# Antibody variants against a Listeria VRR-NUC domain-containing protein

The target is a VRR-NUC domain-containing protein from Listeria.

Target sequence: MKENDIENYLIREVKKRKGVCLKWVSPGNSGVPDRIVMNQKADFFIELKKPGEEPSPLQKFWIRKLTDLNKLVFVIDSKEGVDVFIRDVFSR

Starting antibody Fv, with its heavy (H:) and light (L:) chains each numbered sequentially: VH: EVQLVQSGAEVKKPGSSVKVSCKASGYTSTHDYMHWVRQAPGQGLEWIGEIDISDGDTNYNQKFKDRATLTVDKSTSTAYMELSSLRSEDTAVYYCARGRSYITLPHIAAIWGQGTLVTVSS VL: DIQMTQSPSSVSASVGDRVTITCKASQGVSYNLAWYQQKPGKSPKLLIYAGFIRASGVPSRFSDSGSGTDFTLTISSLQPEDFATYFCQQYDSSTITFGGGTKVEIK

This is the structural model for those sequences.
Amino acid sequence: MKENDIENYLIREVKKRKGVCLKWVSPGNSGVPDRIVMNQKADFFIELKKPGEEPSPLQKFWIRKLTDLNKLVFVIDSKEGVDVFIRDVFSR
Amino acid sequence: EVQLVQSGAEVKKPGSSVKVSCKASGYTSTHDYMHWVRQAPGQGLEWIGEIDISDGDTNYNQKFKDRATLTVDKSTSTAYMELSSLRSEDTAVYYCARGRSYITLPHIAAIWGQGTLVTVSS
Amino acid sequence: DIQMTQSPSSVSASVGDRVTITCKASQGVSYNLAWYQQKPGKSPKLLIYAGFIRASGVPSRFSDSGSGTDFTLTISSLQPEDFATYFCQQYDSSTITFGGGTKVEIK
């Protein structure tokens, strides 16, 4: 399964729940998380990976930095991971 | 789902060291940290430290900094916690723990090993 | 280090009761708080993280509220499998700390 397939699944599942899933591009800051998911409760930073792939050193730097700033950061590497994320943050 | 299987119970004398292993089995995804936590009999949870599984970087509770050593062997998917200069108050169940297989939050322990009883007595 | 103070230390309750457990941090932890359940002889189990997110498979009768320094775990209708010890954990600072625990016992 390719990373783009997991990303497209995330976008669809967030849209179904009336959330926002935007690509995050920060010129000059390689390794920021791929997406920001938003709902009425919070903002969620999402790093997408191929199954079993770990974040790069730059991606780990940004995950650590965002977490130290009390931001919610998720690393997702499968459709199953998307399902768990959606159930956790969009369930009521 | 990832399972964490720890080495067996140990009986140690004061002044000696113990090394507890924690082997990850099943599918592993991207995970940043393995945590080590202990629980003395009838007591609460005490965080010992954490290790970044990918590069071996560590962060220790100051209480344990001079006695605890955390390591990881990626080739065997095994993390280790060594505690030296053991005393009777180090008698506890020692746990390894990490985040979820499909979602990683670096500082939350969603998956726990079964625990390893370390008894320190003369 | 951020000190986490849980209360009560124990509570006796019956099946069907509403149980409330509080956790106070010595300084603000934003929403960087988690709750764990531990049954005798077993490892802790993650219930709630980020101050409001129920982990997968956790029943909806578990909820929490609060932010900053004061957090509350609520079990809306206690079930037989809920008799356990509950711990809060902060992860706002580089040193992770746990509350002292709250034992929920059968009345």

Every structure here is predicted, and every change in binding is a model's estimate rather than a measurement.

## Step 1: H:Ser29 to Phe

Swapping H:Ser29 to Phe in CDR-H1 leaves the ranking about level with the template, the best design so far. The serine only grazes target Gly52 and Asp77 (target residues carry no prefix), and the phenylalanine grazes Gly52 alone, so the ring finds little to rest on. Elsewhere, H:His31 meets Glu54, L:Ile53 loses Val89, and L:Arg54 no longer sits near the like charge of Arg92. The starting design remains the template.

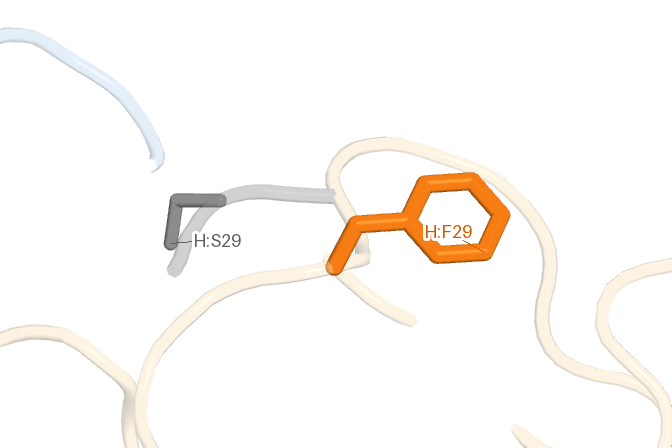
H:Ser29 to Phe, with the old binder laid onto the new pose, the old side chain gray and the new one orange; target residues, blue in close-ups, are too distant to appear. Throughout, dashed lines are the polar contacts of just the one model drawn; the text follows the consensus of the predictions, so the two can differ.

## Step 2: L:Ala55 to Pro

L:Ala55 to Pro, in CDR-L2, is computed to be neutral and is not kept. Both residues lie at the edge of contact with Asp88. L:Phe52 gains packing against Phe44, and the like charges of L:Arg54 and Arg92 separate. Proline restricts a loop's backbone, but that brings no evident benefit here.

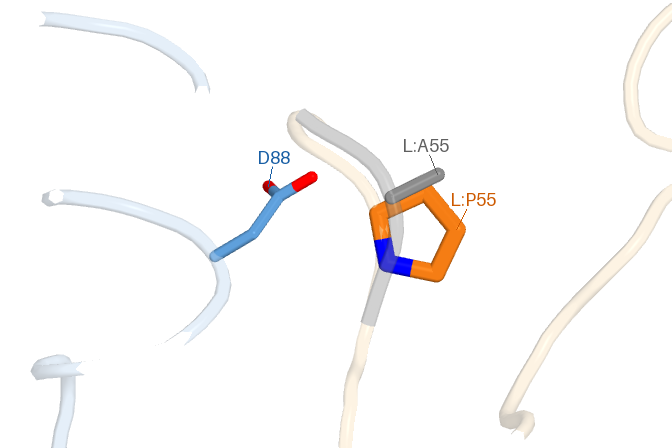
L:Ala55 to Pro beside target Asp88.

## Step 3: L:Phe52 to Tyr

With L:Phe52 to Tyr, also in CDR-L2, the design ranks about the same. The ring still lies against Lys41, and the tyrosine adds a hydrogen bond to Asn39. In the heavy chain, H:Asp52 and H:Asp57 form salt bridges with Arg64, and H:His31 reaches Val75. Polar groups give up water in order to pair, which may explain why these additions yield no net gain. The template is unchanged.

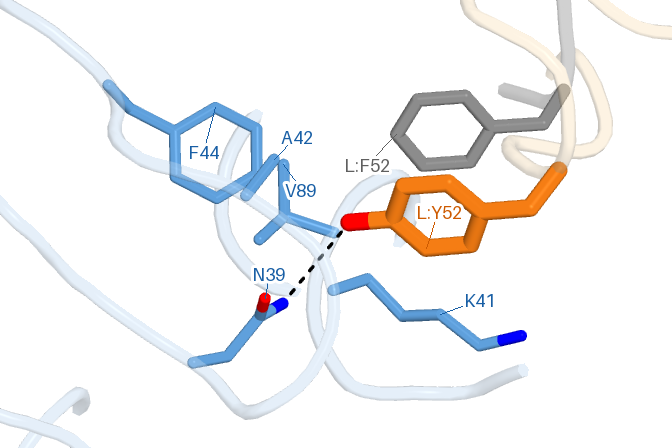
L:Phe52 to Tyr among target Asn39, Lys41, Ala42, Phe44 and Val89.

## Step 4: L:Tyr49 to Arg

The framework swap L:Tyr49 to Arg ranks lower, so the tyrosine stays. In the template it hydrogen-bonds to Asp88. Arginine might seem a natural partner for that carboxylate, but its placement is too uncertain to read contacts from. Loss of the tyrosine's bond is a plausible cause, though only an inference.

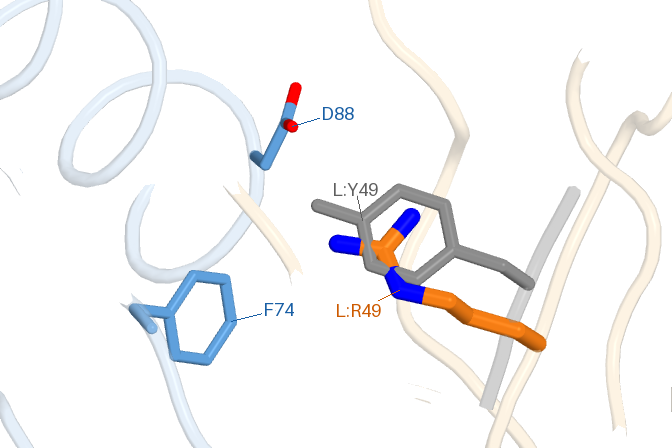
L:Tyr49 to Arg with target Phe74 and Asp88.

## Step 5: H:Pro106 to His

In CDR-H3, H:Pro106 to His makes no clear difference to the ranking. The proline has no consistent contact with the target, whereas the histidine leans on Thr67 in a helix. This small gain may be too modest to matter, or may be offset by a looser loop. The template keeps its proline.

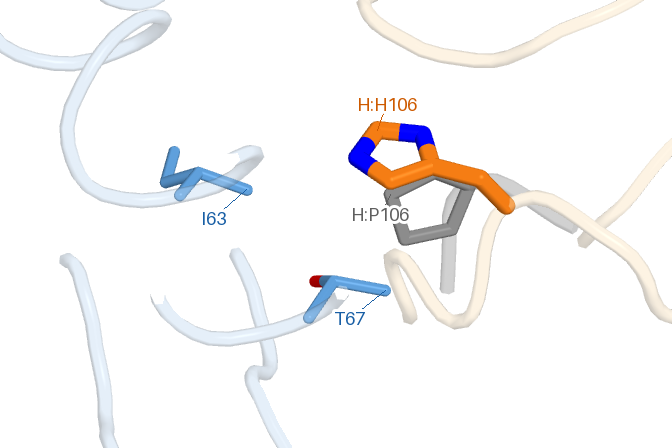
H:Pro106 to His near target Ile63 and Thr67.

## Step 6: H:Tyr102 to Gly

H:Tyr102 to Gly, in CDR-H3, is computed to be favorable and gives a new template. The tyrosine rests against Glu80 and Gly81 in a target helix. Glycine gives up that packing and instead makes a main-chain hydrogen bond with the backbone of Asp77. Removing the side chain probably lets the loop settle closer to the target.

CDR-H1 also changes partners: H:Thr28 pairs backbone to backbone with Gly52, H:Ser29 bonds to Asp77 in place of H:Tyr27, and H:Thr30 bonds to Glu54. The packing of H:Thr104 against Val75 is lost, as is the close approach of like charges between L:Arg54 and Arg92.

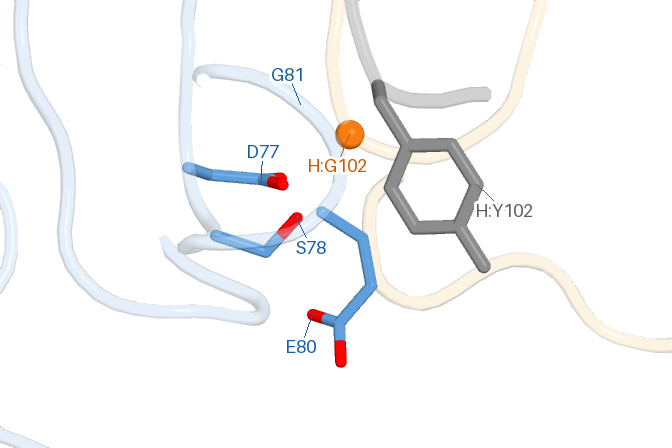
H:Tyr102 to Gly with target Asp77, Ser78, Glu80 and Gly81.

## Step 7: L:Arg54 to Asn

Changing L:Arg54 to Asn in CDR-L2 ranks lower than the new template and is set aside. In this template the arginine hydrogen-bonds to the backbone of Arg92. Asparagine, probably too short to reach it, merely brushes Asp88. The bond from H:Thr30 to Glu54 also disappears.

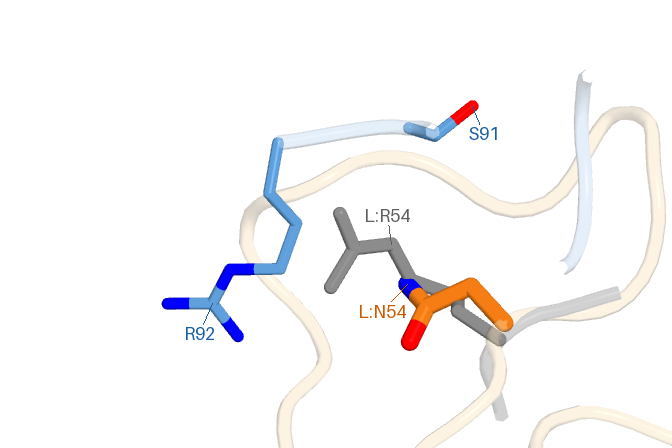
L:Arg54 to Asn near target Ser91 and Arg92.

## Step 8: H:Arg100 to Met

The CDR-H3 swap H:Arg100 to Met is computed to be unfavorable. Arginine both lies against Val84 and forms a salt bridge with Asp88. The model cannot place the methionine reliably, so its contacts are unknown, but an uncharged side chain cannot supply that bridge. This is the likely cost, and the arginine is retained.

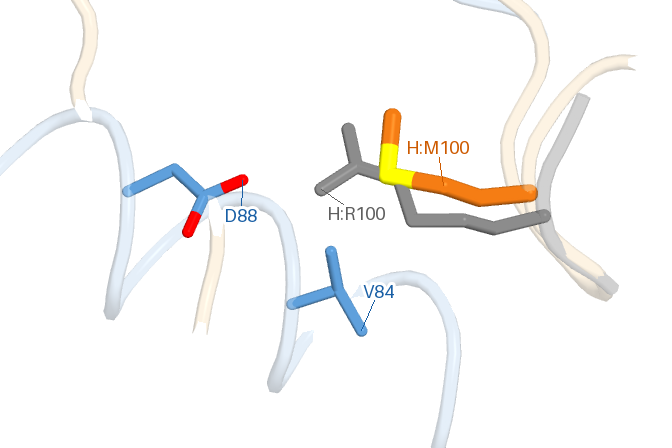
H:Arg100 to Met with target Val84 and Asp88.

## Step 9: H:Ile103 to Phe

H:Ile103 to Phe, further along CDR-H3, ranks lower and is not carried forward. The isoleucine fits a hydrophobic patch between a strand and a helix, formed by Phe74, Ile76, Gly81, Val84 and Phe85. Phenylalanine keeps much of this contact but loses Ile76 and Gly81.

New backbone bonds join H:Phe103 to Val75 and H:Gly102 to Ile76, while H:Tyr33 bonds to Arg64 and L:Asn32 packs against Asn70. However, CDR-H1 loses contacts with Gly52 and Asp77. The larger, flat ring seems to shift the loops instead of filling the patch more fully.

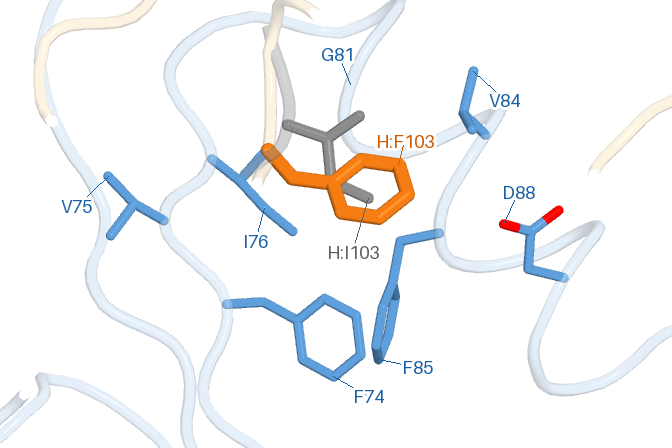
H:Ile103 to Phe among target Phe74, Val75, Ile76, Gly81, Val84 and Phe85.

## Step 10: H:Ser54 to Leu

In CDR-H2, H:Ser54 to Leu is computed to be unfavorable. Serine sits against Glu54 and hydrogen-bonds to Lys60, while leucine makes only glancing contact with either. The bonds from H:Thr28, H:Ser29 and H:Thr30 vanish too. This charged patch appears to suit a small polar residue better than a bulky hydrocarbon, and serine stays in the template.

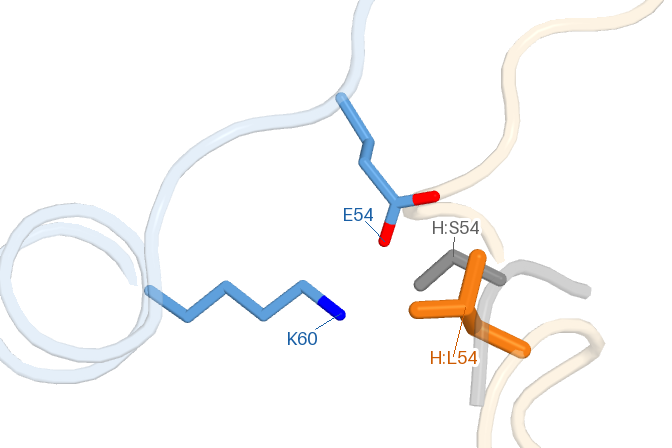
H:Ser54 to Leu beside target Glu54 and Lys60.

## Step 11: H:His31 to Tyr

The design with H:His31 to Tyr in CDR-H1 ranks higher and becomes the template. Histidine contacts Pro55, Val75 and Asp77. Tyrosine keeps Pro55 and Val75 and trades Asp77 for Lys60, and its larger ring may better cover the nonpolar surface these residues offer, including the lysine's carbon chain.

Nearby, H:Thr30 settles against Gly52, and H:Ser54 takes over from it in bonding to Glu54. H:Thr28 loses its backbone bond to Gly52, and H:Leu105 loses contact with Leu72.

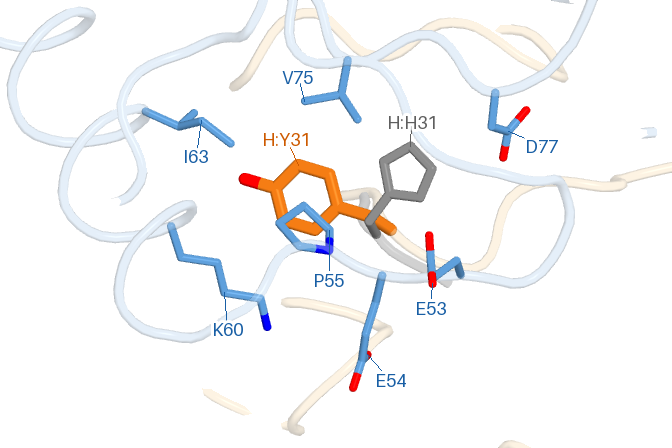
H:His31 to Tyr with target Glu54, Pro55, Lys60, Val75 and Asp77.

## Step 12: H:Thr104 to Tyr

Swapping H:Thr104 to Tyr in CDR-H3 ranks lower, leaving the template as it is. Either residue pairs its backbone with Val75, and tyrosine also packs against that valine. L:Tyr31 gains contacts with Asn70 and Leu72. Against this, H:Ile103 loses Ile76, H:Thr30 loses Gly52, and H:Ser54 loses its bond to Glu54. Making room for the ring may disturb contacts worth more than those it adds.

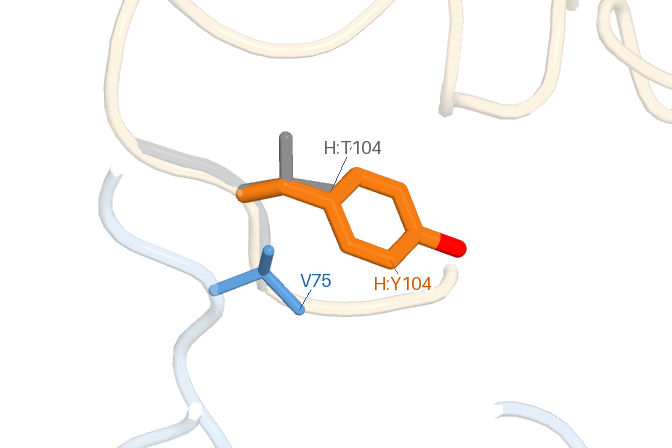
H:Thr104 to Tyr beside target Val75.

## Step 13: L:Asn32 to Leu

L:Asn32 to Leu, in CDR-L1, is computed to be favorable and joins the template. Asparagine hydrogen-bonds to Asn70, whereas leucine only skims Thr67, Asn70 and Leu72. H:Leu105 regains its packing against Leu72. A more hydrophobic neighborhood there may help, but the direct contacts do not explain the gain.

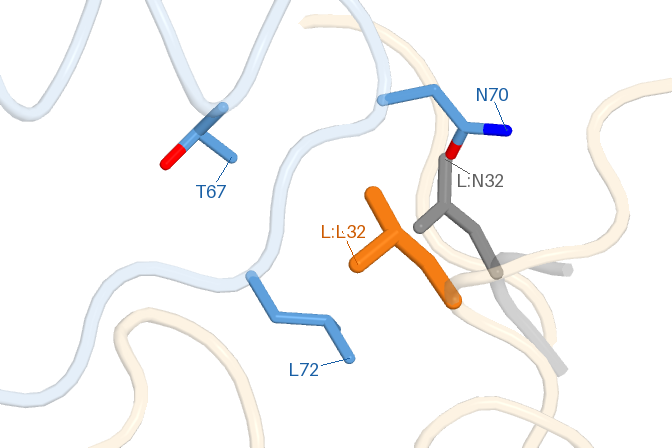
L:Asn32 to Leu near target Thr67, Asn70 and Leu72.

## Step 14: H:Leu105 to Ile

The CDR-H3 swap H:Leu105 to Ile ranks higher and is carried forward. Leucine spans Leu72, Val73 and Phe74, while isoleucine rests on Phe74 alone. H:Thr30 gains a bond to the backbone of Gly52, but H:Lys74 loses a salt bridge with Glu54, and H:Ile103 loses Gly81.

These contacts offer no clear reason for the result. One possibility is that isoleucine, branched at its beta carbon, favors an extended backbone where the loop runs beside the target's strand.

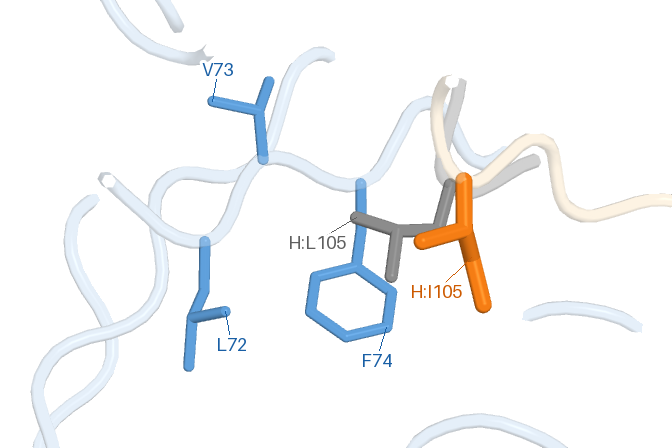
H:Leu105 to Ile with target Leu72, Val73 and Phe74.

## Step 15: H:Gly102 to Asn

With H:Gly102 to Asn in CDR-H3, the design ranks far lower, and glycine is kept. Asparagine preserves the backbone bond with Asp77 and adds both packing and a hydrogen bond to Ser78. The salt bridge from H:Lys74 to Glu54 also returns, so the contacts do not account for the large drop. Since both tyrosine and asparagine trail glycine, the position may be cramped or need a backbone shape that glycine adopts most easily.

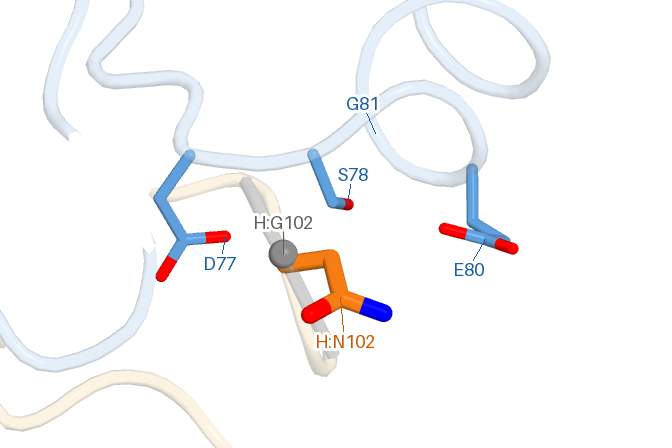
H:Gly102 to Asn with target Asp77, Ser78, Glu80 and Gly81.

## Step 16: L:Ser56 to Lys

L:Ser56 to Lys, in CDR-L2, is computed to be unfavorable and is not adopted. Serine lies against Arg87 and hydrogen-bonds to Asp88 through both side chain and backbone. Lysine still touches Arg87 but loses those bonds and brings a positive charge close to it, as H:Arg100 now does too. Lost bonds and charge repulsion probably both contribute.

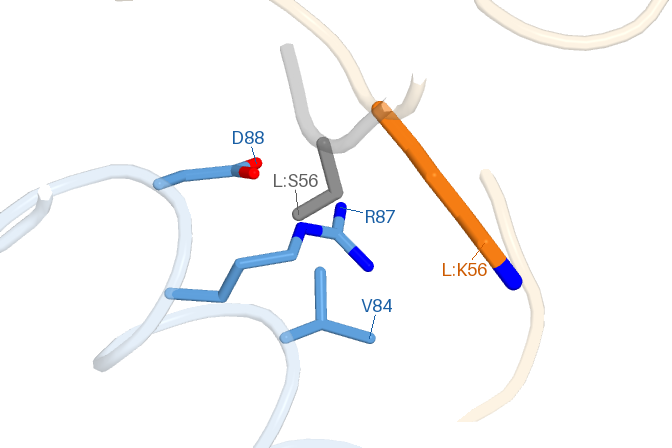
L:Ser56 to Lys near target Val84, Arg87 and Asp88.

## The final design

The best design is the template from step 14, carrying H:Tyr102 to Gly, H:His31 to Tyr, L:Asn32 to Leu and H:Leu105 to Ile. It ranks far higher than the start in predicted binding, and its interface is modelled with confidence.

Final sequence: VH: EVQLVQSGAEVKKPGSSVKVSCKASGYTSTYDYMHWVRQAPGQGLEWIGEIDISDGDTNYNQKFKDRATLTVDKSTSTAYMELSSLRSEDTAVYYCARGRSGITIPHIAAIWGQGTLVTVSS VL: DIQMTQSPSSVSASVGDRVTITCKASQGVSYLLAWYQQKPGKSPKLLIYAGFIRASGVPSRFSDSGSGTDFTLTISSLQPEDFATYFCQQYDSSTITFGGGTKVEIK

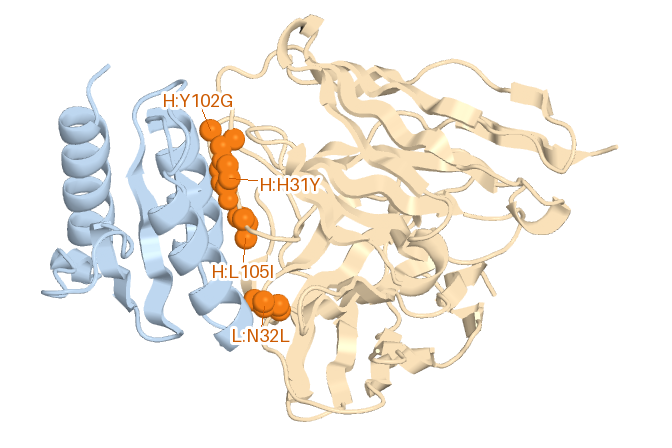
The whole final complex, with the target pale blue, the binder pale orange and the side chains that differ from the start as orange spheres.

## What this target wants from a binder

The predictions favor a CDR-H3 that lays its backbone along the target, with H:Gly102 bonded to Asp77 and H:Thr104 to Val75. Branched aliphatic side chains supply the packing: H:Ile103 against Phe74, Ile76, Val84 and Phe85, and H:Ile105 against Phe74.

On one side of this core, the model favors charged and hydrogen-bonding partners for Asp88, namely H:Arg100, L:Tyr49 and L:Ser56. It also prefers the long L:Arg54 to asparagine. On the other side, it favors the aromatic H:Tyr31 across Pro55, Lys60 and Val75, and the small polar H:Ser54 at Glu54 and Lys60, with H:Asp52 and H:Asp55 forming salt bridges to that lysine. Near Leu72, the nonpolar L:Leu32 is preferred to asparagine, while L:Phe52 tolerates a change to tyrosine against Lys41.

The predictions argue against giving H:Gly102 a side chain, putting aromatic rings in place of H:Ile103 or H:Thr104, making H:Ser54 or H:Arg100 hydrophobic, and introducing positive charge at L:Tyr49 or L:Ser56. Extra contacts alone are a poor guide, since several swaps add them and still rank level or lower.